Nanobody variants against a Chloroflexota peptidase domain protein

The target is the Peptidase S24/S26A/S26B/S26C domain-containing protein from Chloroflexota bacterium.

Target sequence: MLLPLMNAVGAFSWNSELPSGRNPFWIRDEALAGVGLHAGDAVSVDTRAEVRDGDLVVVEIELDGDSVRTARRYFTAGDRVRLEGAGEGVEPLDLAADSVMVMGVIAARLRFRAADDPPVEEPL

Starting nanobody, numbered sequentially rather than by an antibody scheme: QLQLVESGGGLVQAGGSMRLSCAASRNIDDLILGWHRQAPGKQRELVAKIYYDRINYADSVKGRFTISRDNTKNTVYLQMNSLKVEDTAVYYCAANDLSSGDRYWGQGTQVTVSS

Folding the sequences together gives this model.
Amino acid sequence: MLLPLMNAVGAFSWNSELPSGRNPFWIRDEALAGVGLHAGDAVSVDTRAEVRDGDLVVVEIELDGDSVRTARRYFTAGDRVRLEGAGEGVEPLDLAADSVMVMGVIAARLRFRAADDPPVEEPL
Amino acid sequence: QLQLVESGGGLVQAGGSMRLSCAASRNIDDLILGWHRQAPGKQRELVAKIYYDRINYADSVKGRFTISRDNTKNTVYLQMNSLKVEDTAVYYCAANDLSSGDRYWGQGTQVTVSS
Repeated sequence: MLLPLMNAVGAFSWNSELPSGRNPFWIRDEALAGVGLHAGDAVSVDTRAEVRDGDLVVVEIELDGDSVRTARRYFTAGDRVRLEGAGEGVEPLDLAADSVMVMGVIAARLRFRAADDPPVEEPL
Repeated sequence: QLQLVESGGGLVQAGGSMRLSCAASRNIDDLILGWHRQAPGKQRELVAKIYYDRINYADSVKGRFTISRDNTKNTVYLQMNSLKVEDTAVYYCAANDLSSGDRYWGQGTQVTVSS
């Protein structure tokens, strides 16, 4: 896993080159491998989008006293949220809606170019 | 890199109110900001967190505490109402960004609720 840009500066130095309201996020697990998003991939997260059922989202949730970030497919039913994976053996999470912080909707993949060039957004 | 300074703590009677502030040394627009607390002999626990207009509260403070932010002042607040003795703790401001795992903490401010 190569993360020197994140570790060196704490965040992408070119965040201002993404569309307004878009933030980069690195996928850290294989929960969405079935839709082609693997650990080490980067995505553009739309922090302003209204979440709809079936959207791929980045969430922060509380598990066993720890805050955990993960990318999942998002569904609602009343005051519950179901977070599904896309791949073998990914157990869905069924959580109270007010215990899930949606950080944004995954809008694009990020492809990196030369070190000083902004990344390019590509369709999922 | 990011410095966080809490203020506003002190002694308050049960049933009273108190507002905590946390000033950040740089822009907070895209940060996840929060308040945690640690009572003597207990583990630090999340109280509230905010990211843009998205807010989560611990069950123990829902309806009594309100987190808010003023991005123009790089400041996050915790309004605490209907305080109880069990709210007594050191309160810590916390921040991290979406793309990194790094979390930054303030030094803490003591809140003491007497009956």

All structures and binding effects here come from computation, not measurement.

Is I50Y predicted to compromise binding relative to the starting design, the first baseline? Yes, severely. The binder's I50, in CDR2, only grazes target M101, yet with tyrosine there the nanobody cannot be placed reliably on the target. So slight a contact does not explain the loss, though the larger ring may disturb the nanobody's own packing. I50 stays.

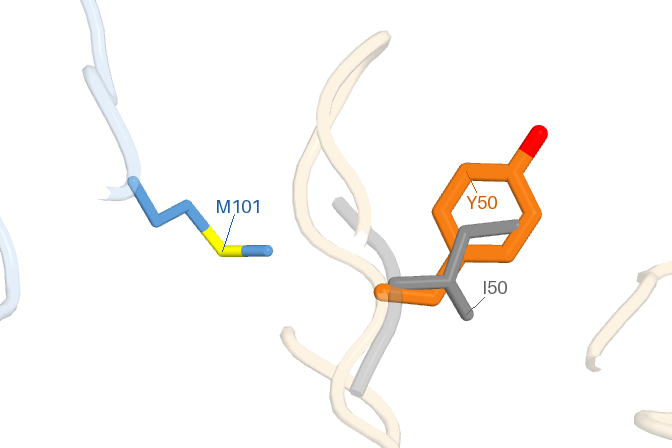
I50Y laid onto the baseline pose near target M101, with the old side chain gray, the new one orange and the target blue. Each close-up shows one of several predicted models, with close polar atoms joined by dashes; the text goes by what most predictions agree on, which may be fewer bonds.

Is the nanobody predicted to bind better with Y51I? No, far worse. In CDR2, the binder's Y51 rests against target M101 and M103, while the isoleucine variant has no dependable binding position. Methionines pack well against aromatic rings, and a shorter, branched side chain probably cannot offer the same surface. The edit is dropped.

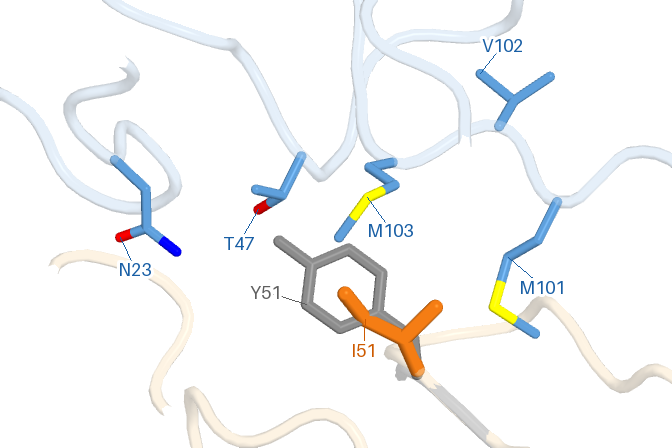
Y51I laid onto the baseline pose, with target N23, T47 and M101 to M103.

Good or bad for predicted binding: R54N? Very bad. The binder's R54, also in CDR2, hydrogen bonds to the backbone of target T47 and V102. With asparagine, no convincing complex emerges, perhaps because this side chain is too short to reach that backbone. The baseline is unchanged.

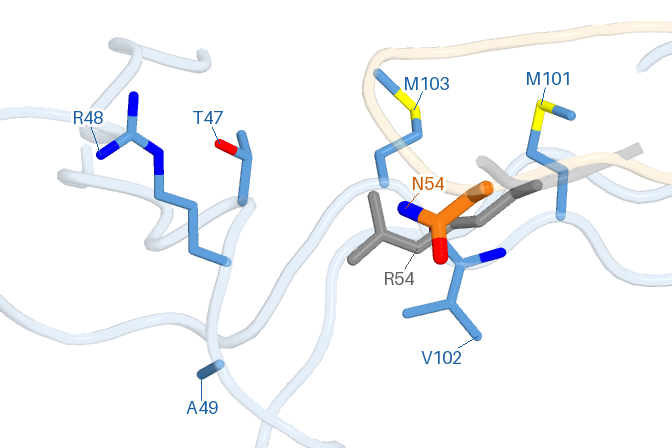
R54N beside target T47 to A49 and M101 to M103.

Is R54Q expected to increase affinity for the target? Yes, a large increase is expected. Glutamine gives up the bond to target T47, keeps the one to the V102 backbone and lies against M101 and V102. Elsewhere, binder Y52 loses target T47, binder N56 trades packing against target M101 for target S99, and binder S99 gains a bond to the backbone of target P24. Glutamine carries asparagine's amide one carbon farther out, which suggests that reach matters. This variant becomes the baseline.

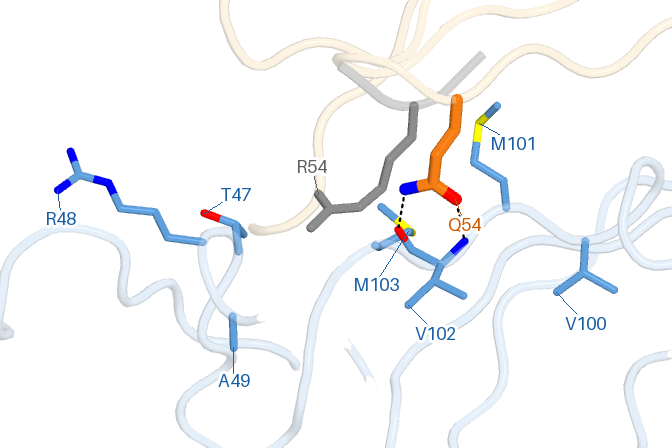
R54Q beside target T47 to A49 and V100 to M103.

Is the Y51V variant predicted to bind worse than the baseline? Yes, much worse. The binder's Y51 now covers target M101, V102 and M103 and hydrogen bonds to the M103 backbone. Valine, like isoleucine, leaves the nanobody without a reliable placement, so hydrophobicity alone seems insufficient here. Y51 is retained.

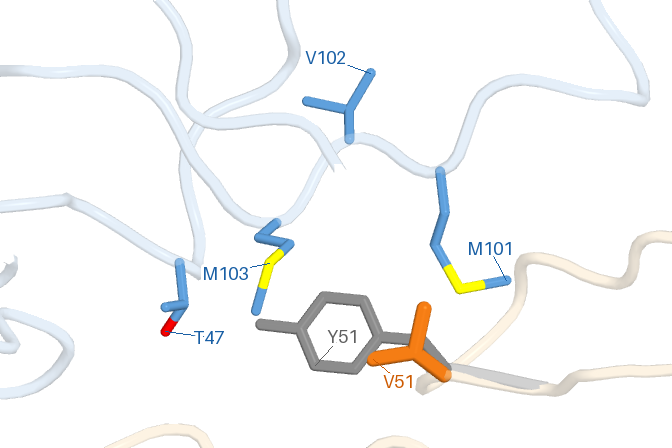
Y51V laid onto the baseline pose, with target T47 and M101 to M103.

Does N96S compromise modelled binding relative to the baseline? No, it is an improvement. At this CDR3 position, both asparagine and serine hydrogen bond to target R69, so the contacts do not explain the gain. The smaller serine may simply make the bond with less crowding. N96S joins R54Q in the baseline.

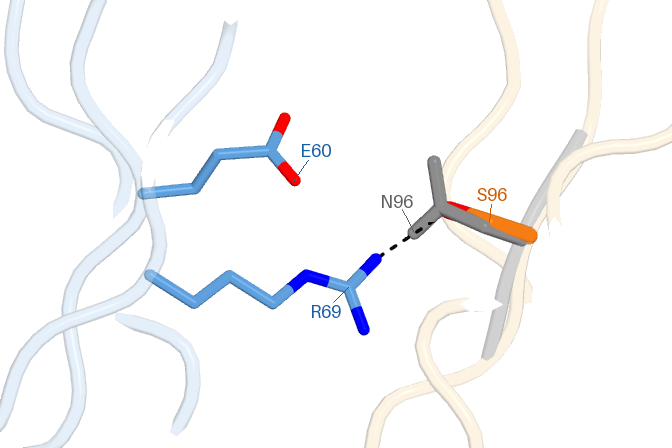
N96S with target E60 and R69.

Is the nanobody expected to bind better with D97A? No, about the same. This CDR3 residue bonds to target R69 through its own backbone, which alanine also does, so the acidic side chain appears dispensable. Binder Y104 gains a bond to the backbone of target A8, without clear benefit. The baseline does not change.

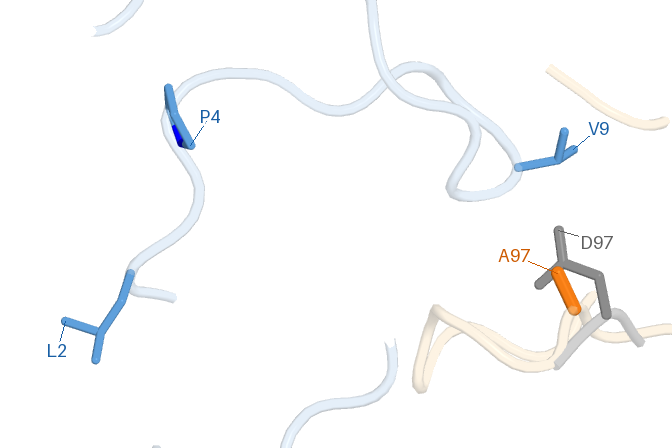
D97A with target L2, P4 and V9.

Good or bad for computed binding: I32L+Q54R+D97A+G101Y? Good. In CDR1, binder L32 touches target M101 as well as the M103 that isoleucine meets. Binder R54 regains the bond to the target's T47 backbone and keeps the one to V102, while binder A97 preserves the backbone bond to target R69. In CDR3, where glycine only brushes target R28 and R69, binder Y101 lies against both and F25, and bonds to the backbone of target W26.

The pose also shifts. Binder Y52 returns to target T47 and binder N56 touches and bonds to target M101, while the bonds from binder Y51 to target M103 and from binder R103 to target S67 disappear. The added packing may explain the gain, but no single edit can take the credit, and arginine is not shown to beat glutamine at position 54. All four edits enter the baseline.

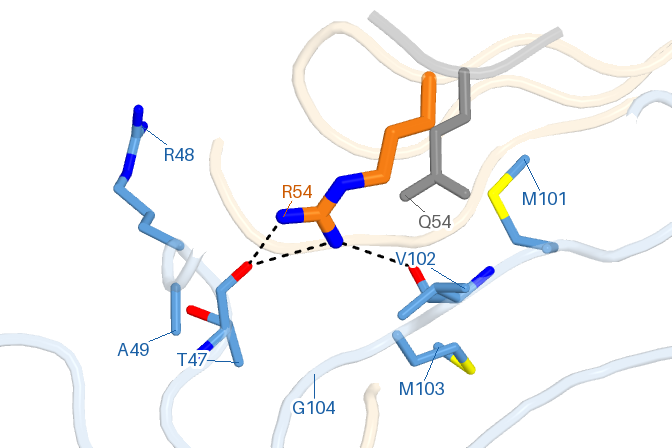
Q54R beside target T47 to A49 and M101 to G104.

Is Y51N expected to increase affinity? No, a decrease is expected. Where the binder's tyrosine sits against target M101 and M103, asparagine hardly reaches them. A small polar amide is probably a poor partner for these nonpolar side chains, and the edit is set aside.

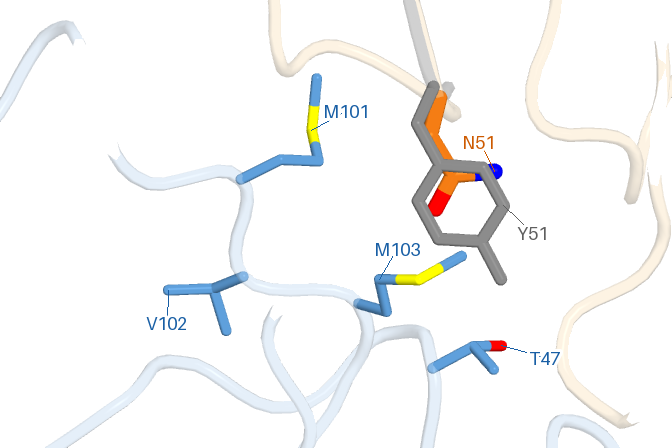
Y51N with target T47 and M101 to M103.

Is the Y104Q variant predicted to bind worse than the baseline? No, it is about equivalent. At the end of CDR3, binder Y104 bonds to the backbone of target A8, whereas glutamine makes no lasting contact. Binder S99 meanwhile picks up target W26. The lost bond seems either minor or compensated, and the baseline keeps Y104.

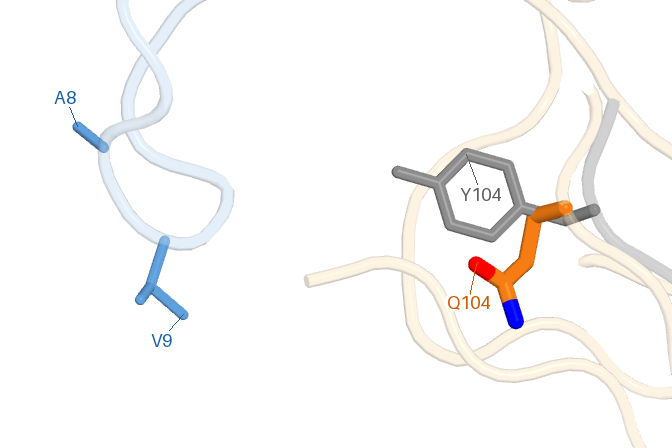
Y104Q near target A8 and V9.

Does Y104M compromise predicted binding? No, it roughly matches the baseline. Methionine also loses the bond to target A8 and finds no stable partner, while binder Y51 gains a bond to the backbone of target M103. With both a polar and a nonpolar replacement tolerated, position 104 looks peripheral. The edit is not carried forward.

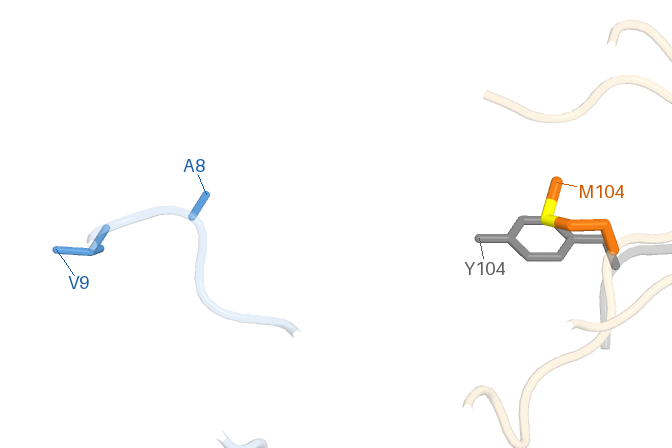
Y104M near target A8 and V9.

Is the nanobody predicted to bind better with Y51F+R54K+S96N+L98I? No, worse. Binder F51 keeps both target methionines and adds T47. Binder K54 touches target M101 and V102 but lacks arginine's bonds to the backbone, and binder N96 still bonds to target R69. In CDR3, I98 keeps leucine's contacts with target N23, V45, R69 and M103 but loses F25 and V58. The lost bonds, the thinner packing and the reversal of N96S could each contribute. None of these edits is kept.

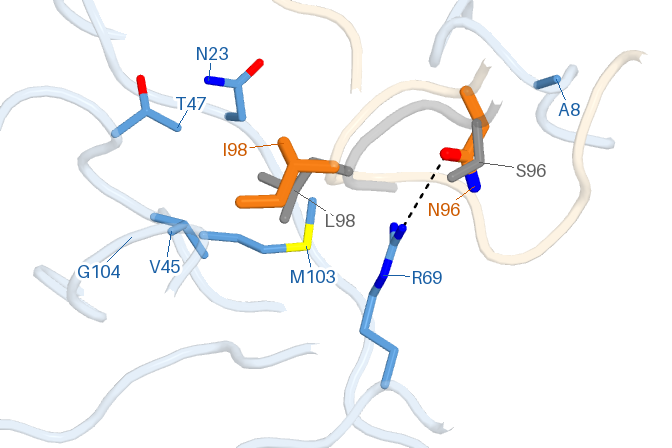
L98I and S96N, with target residues including N23, V45, R69 and M103.

Good or bad for modelled binding: I55L? Neither. The binder's I55, in CDR2, only skims target M101, and leucine makes similarly faint contact with target D98 and M101. Binder Y51 gains a bond to the backbone of target M103. A conservative swap at the margin of the interface plausibly changes little, and I55 stays.

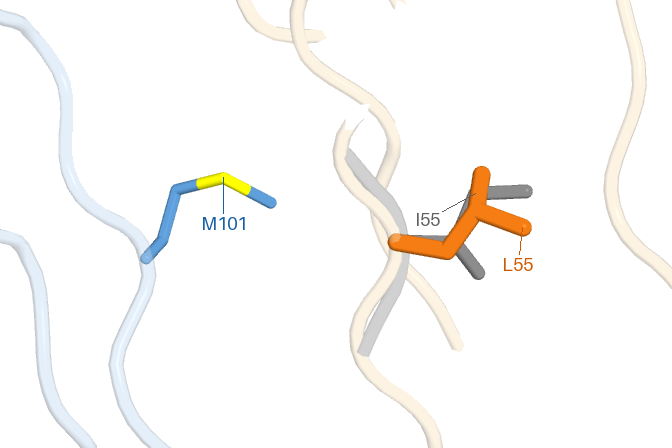
I55L beside target M101.

Is D29E+Y51F+Y101F+D102E expected to increase affinity? No, little change is expected. Binder positions 29 in CDR1 and 102 in CDR3 have no persistent target contact before or after. Binder F51 holds target M101 and M103 and adds T47. Binder F101 rests against target W26 and R28, losing tyrosine's bond to W26 and its packing with F25 and R69. Binder L32 exchanges target M101 for E60. Neither tyrosine hydroxyl seems essential, although effects could cancel within the group. The baseline stands.

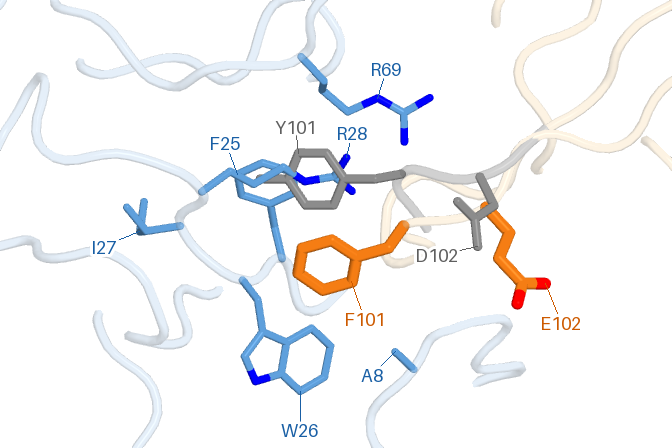
Y101F and D102E with target A8, F25 to R28 and R69.

Is the L98W variant computed to bind worse than the baseline? Yes, it is worse. Binder L98 nestles among target N23, F25, V45, V58 and M103, with its backbone bonded to target R69. Tryptophan adds target P24 and T47, including a bond to the P24 backbone, but loses V58 and the R69 bond. Binder A97 also loses its bond to target R69, and binder L32 and Y52 lose packing with target M101 and T47, respectively. The bulky ring probably pushes its neighbours out of place. L98 stays.

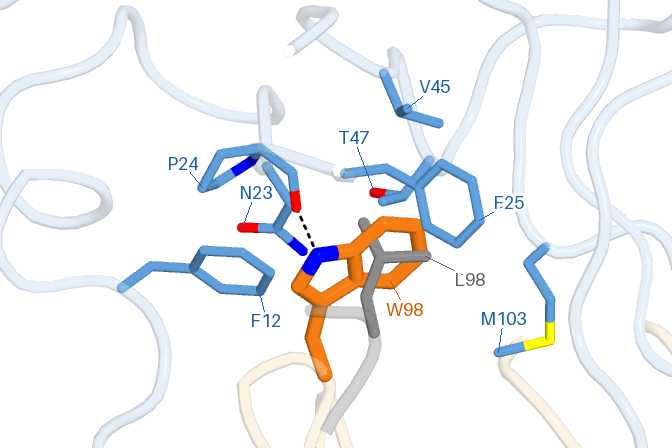
L98W among target F12, N23 to F25, V45, T47 and M103.

Does Y51L+R54K+N56E+A97G compromise predicted binding? Yes, greatly. Binder L51 still meets both target methionines and binder G97 still bonds to target R69, but binder K54 keeps only the bond to target V102. In CDR2, E56 loses asparagine's bonds to the backbone of target D98 and M101 and brings a negative charge near target E62. Binder D59 likewise approaches the acidic target D98, and binder L98 loses target F25 and V58. Charge repulsion is a plausible cause, but it cannot be separated from the missing ring or glycine's flexibility. The variant is discarded.

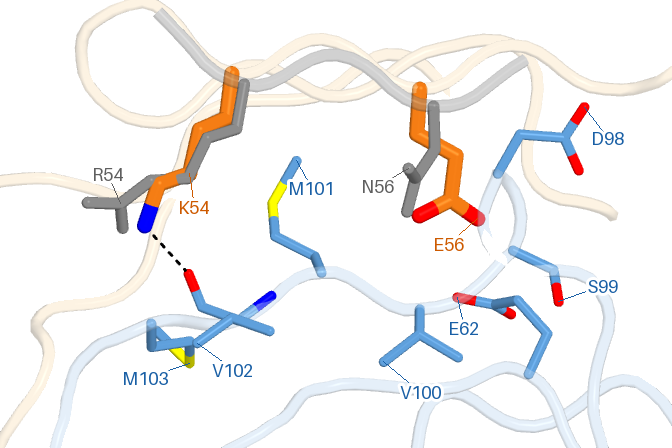
N56E and R54K with target E62 and D98 to M103.

Is the nanobody expected to bind better with Y101N? No, about the same. Asparagine keeps contact with target R28 but gives up tyrosine's contacts with target F25, W26 and R69. That this costs so little cautions against crediting G101Y alone for the gain made by its group of edits. The baseline retains Y101.

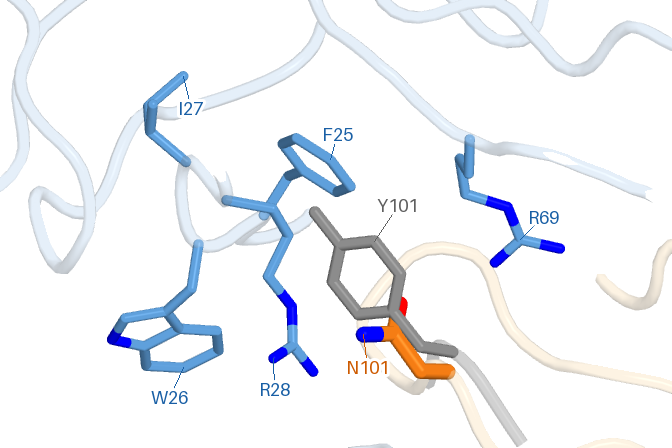
Y101N with target F25 to R28 and R69.

Good or bad for predicted binding: Y51P+R54T+I55L+Y101I? Very bad. The variant finds no trustworthy position on the target, so its contacts cannot be read. Proline removes the ring facing target M101 and M103 and may distort CDR2, while threonine is probably too short to reach the backbone of target T47 and V102. These are likelier causes than the edits at binder positions 55 and 101, which tolerate change in other variants, but none is isolated here. All are dropped.

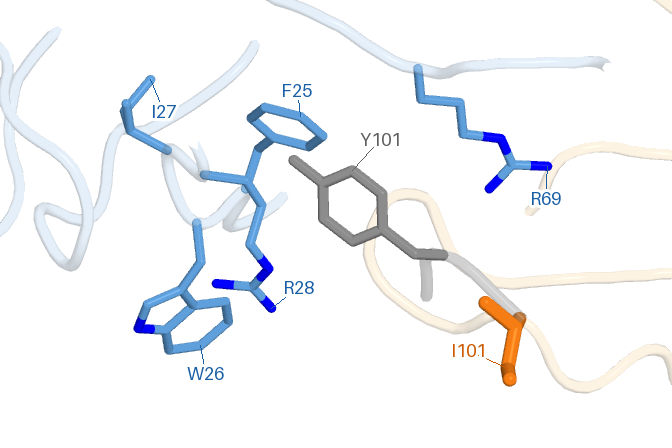
Y101I with target F25 to R28 and R69.

Is S100D expected to increase affinity? No, it is expected to stay about level. This CDR3 residue bonds to target R69 through its backbone, and aspartate keeps that bond without adding a salt bridge. Binder Y51 gains contact with target T47 and a bond to the M103 backbone, to no clear advantage. S100 stays.

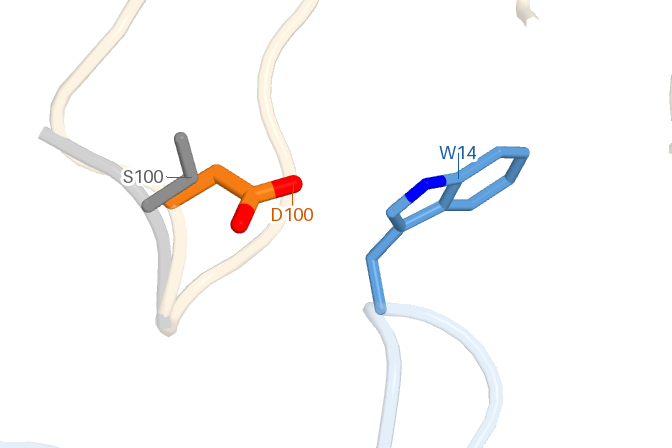
S100D with target W14.

The best design overall carries I32L+N96S+D97A+G101Y, with position 54 back at its starting arginine. It is predicted to bind far better than the start, and its interface is modelled with confidence.

Final sequence: QLQLVESGGGLVQAGGSMRLSCAASRNIDDLLLGWHRQAPGKQRELVAKIYYDRINYADSVKGRFTISRDNTKNTVYLQMNSLKVEDTAVYYCAASALSSYDRYWGQGTQVTVSS

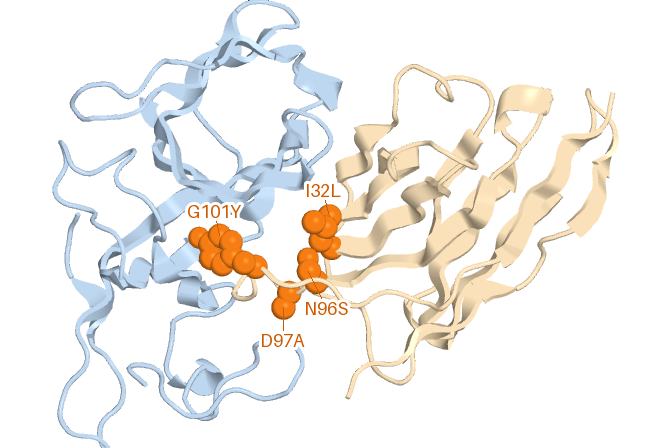
The whole final complex, with the target pale blue, the binder pale orange and side chains that differ from the start as orange spheres.

What does this target want from a binder? The predictions favor nonpolar cover for target M101 and M103, supplied by an aromatic ring at binder position 51 with L32 alongside. Tyrosine is the best supported ring, and phenylalanine appears tolerable. They also favor leucine at binder position 98, which reaches target F25, V45 and V58 while leaving the CDR3 backbone bonded to target R69.

Around that core, the predictions favor serine over asparagine at binder position 96, and glutamine or arginine at 54, both long enough to bond to the backbone of target V102. Glutamine does much better in the only direct comparison. The best design also keeps binder N56 bonded to the target backbone and pairs binder K49 with target E60 and E62, and binder K62 with target D98, though none of these is tested alone.

Binder positions 55, 97, 100, 101 and 104 tolerate the single edits tried. The predictions argue against small or branched residues at 51, short ones at 54, bulky rings at 50 and 98 and, less certainly, a negative charge at 56 facing the target's acidic residues.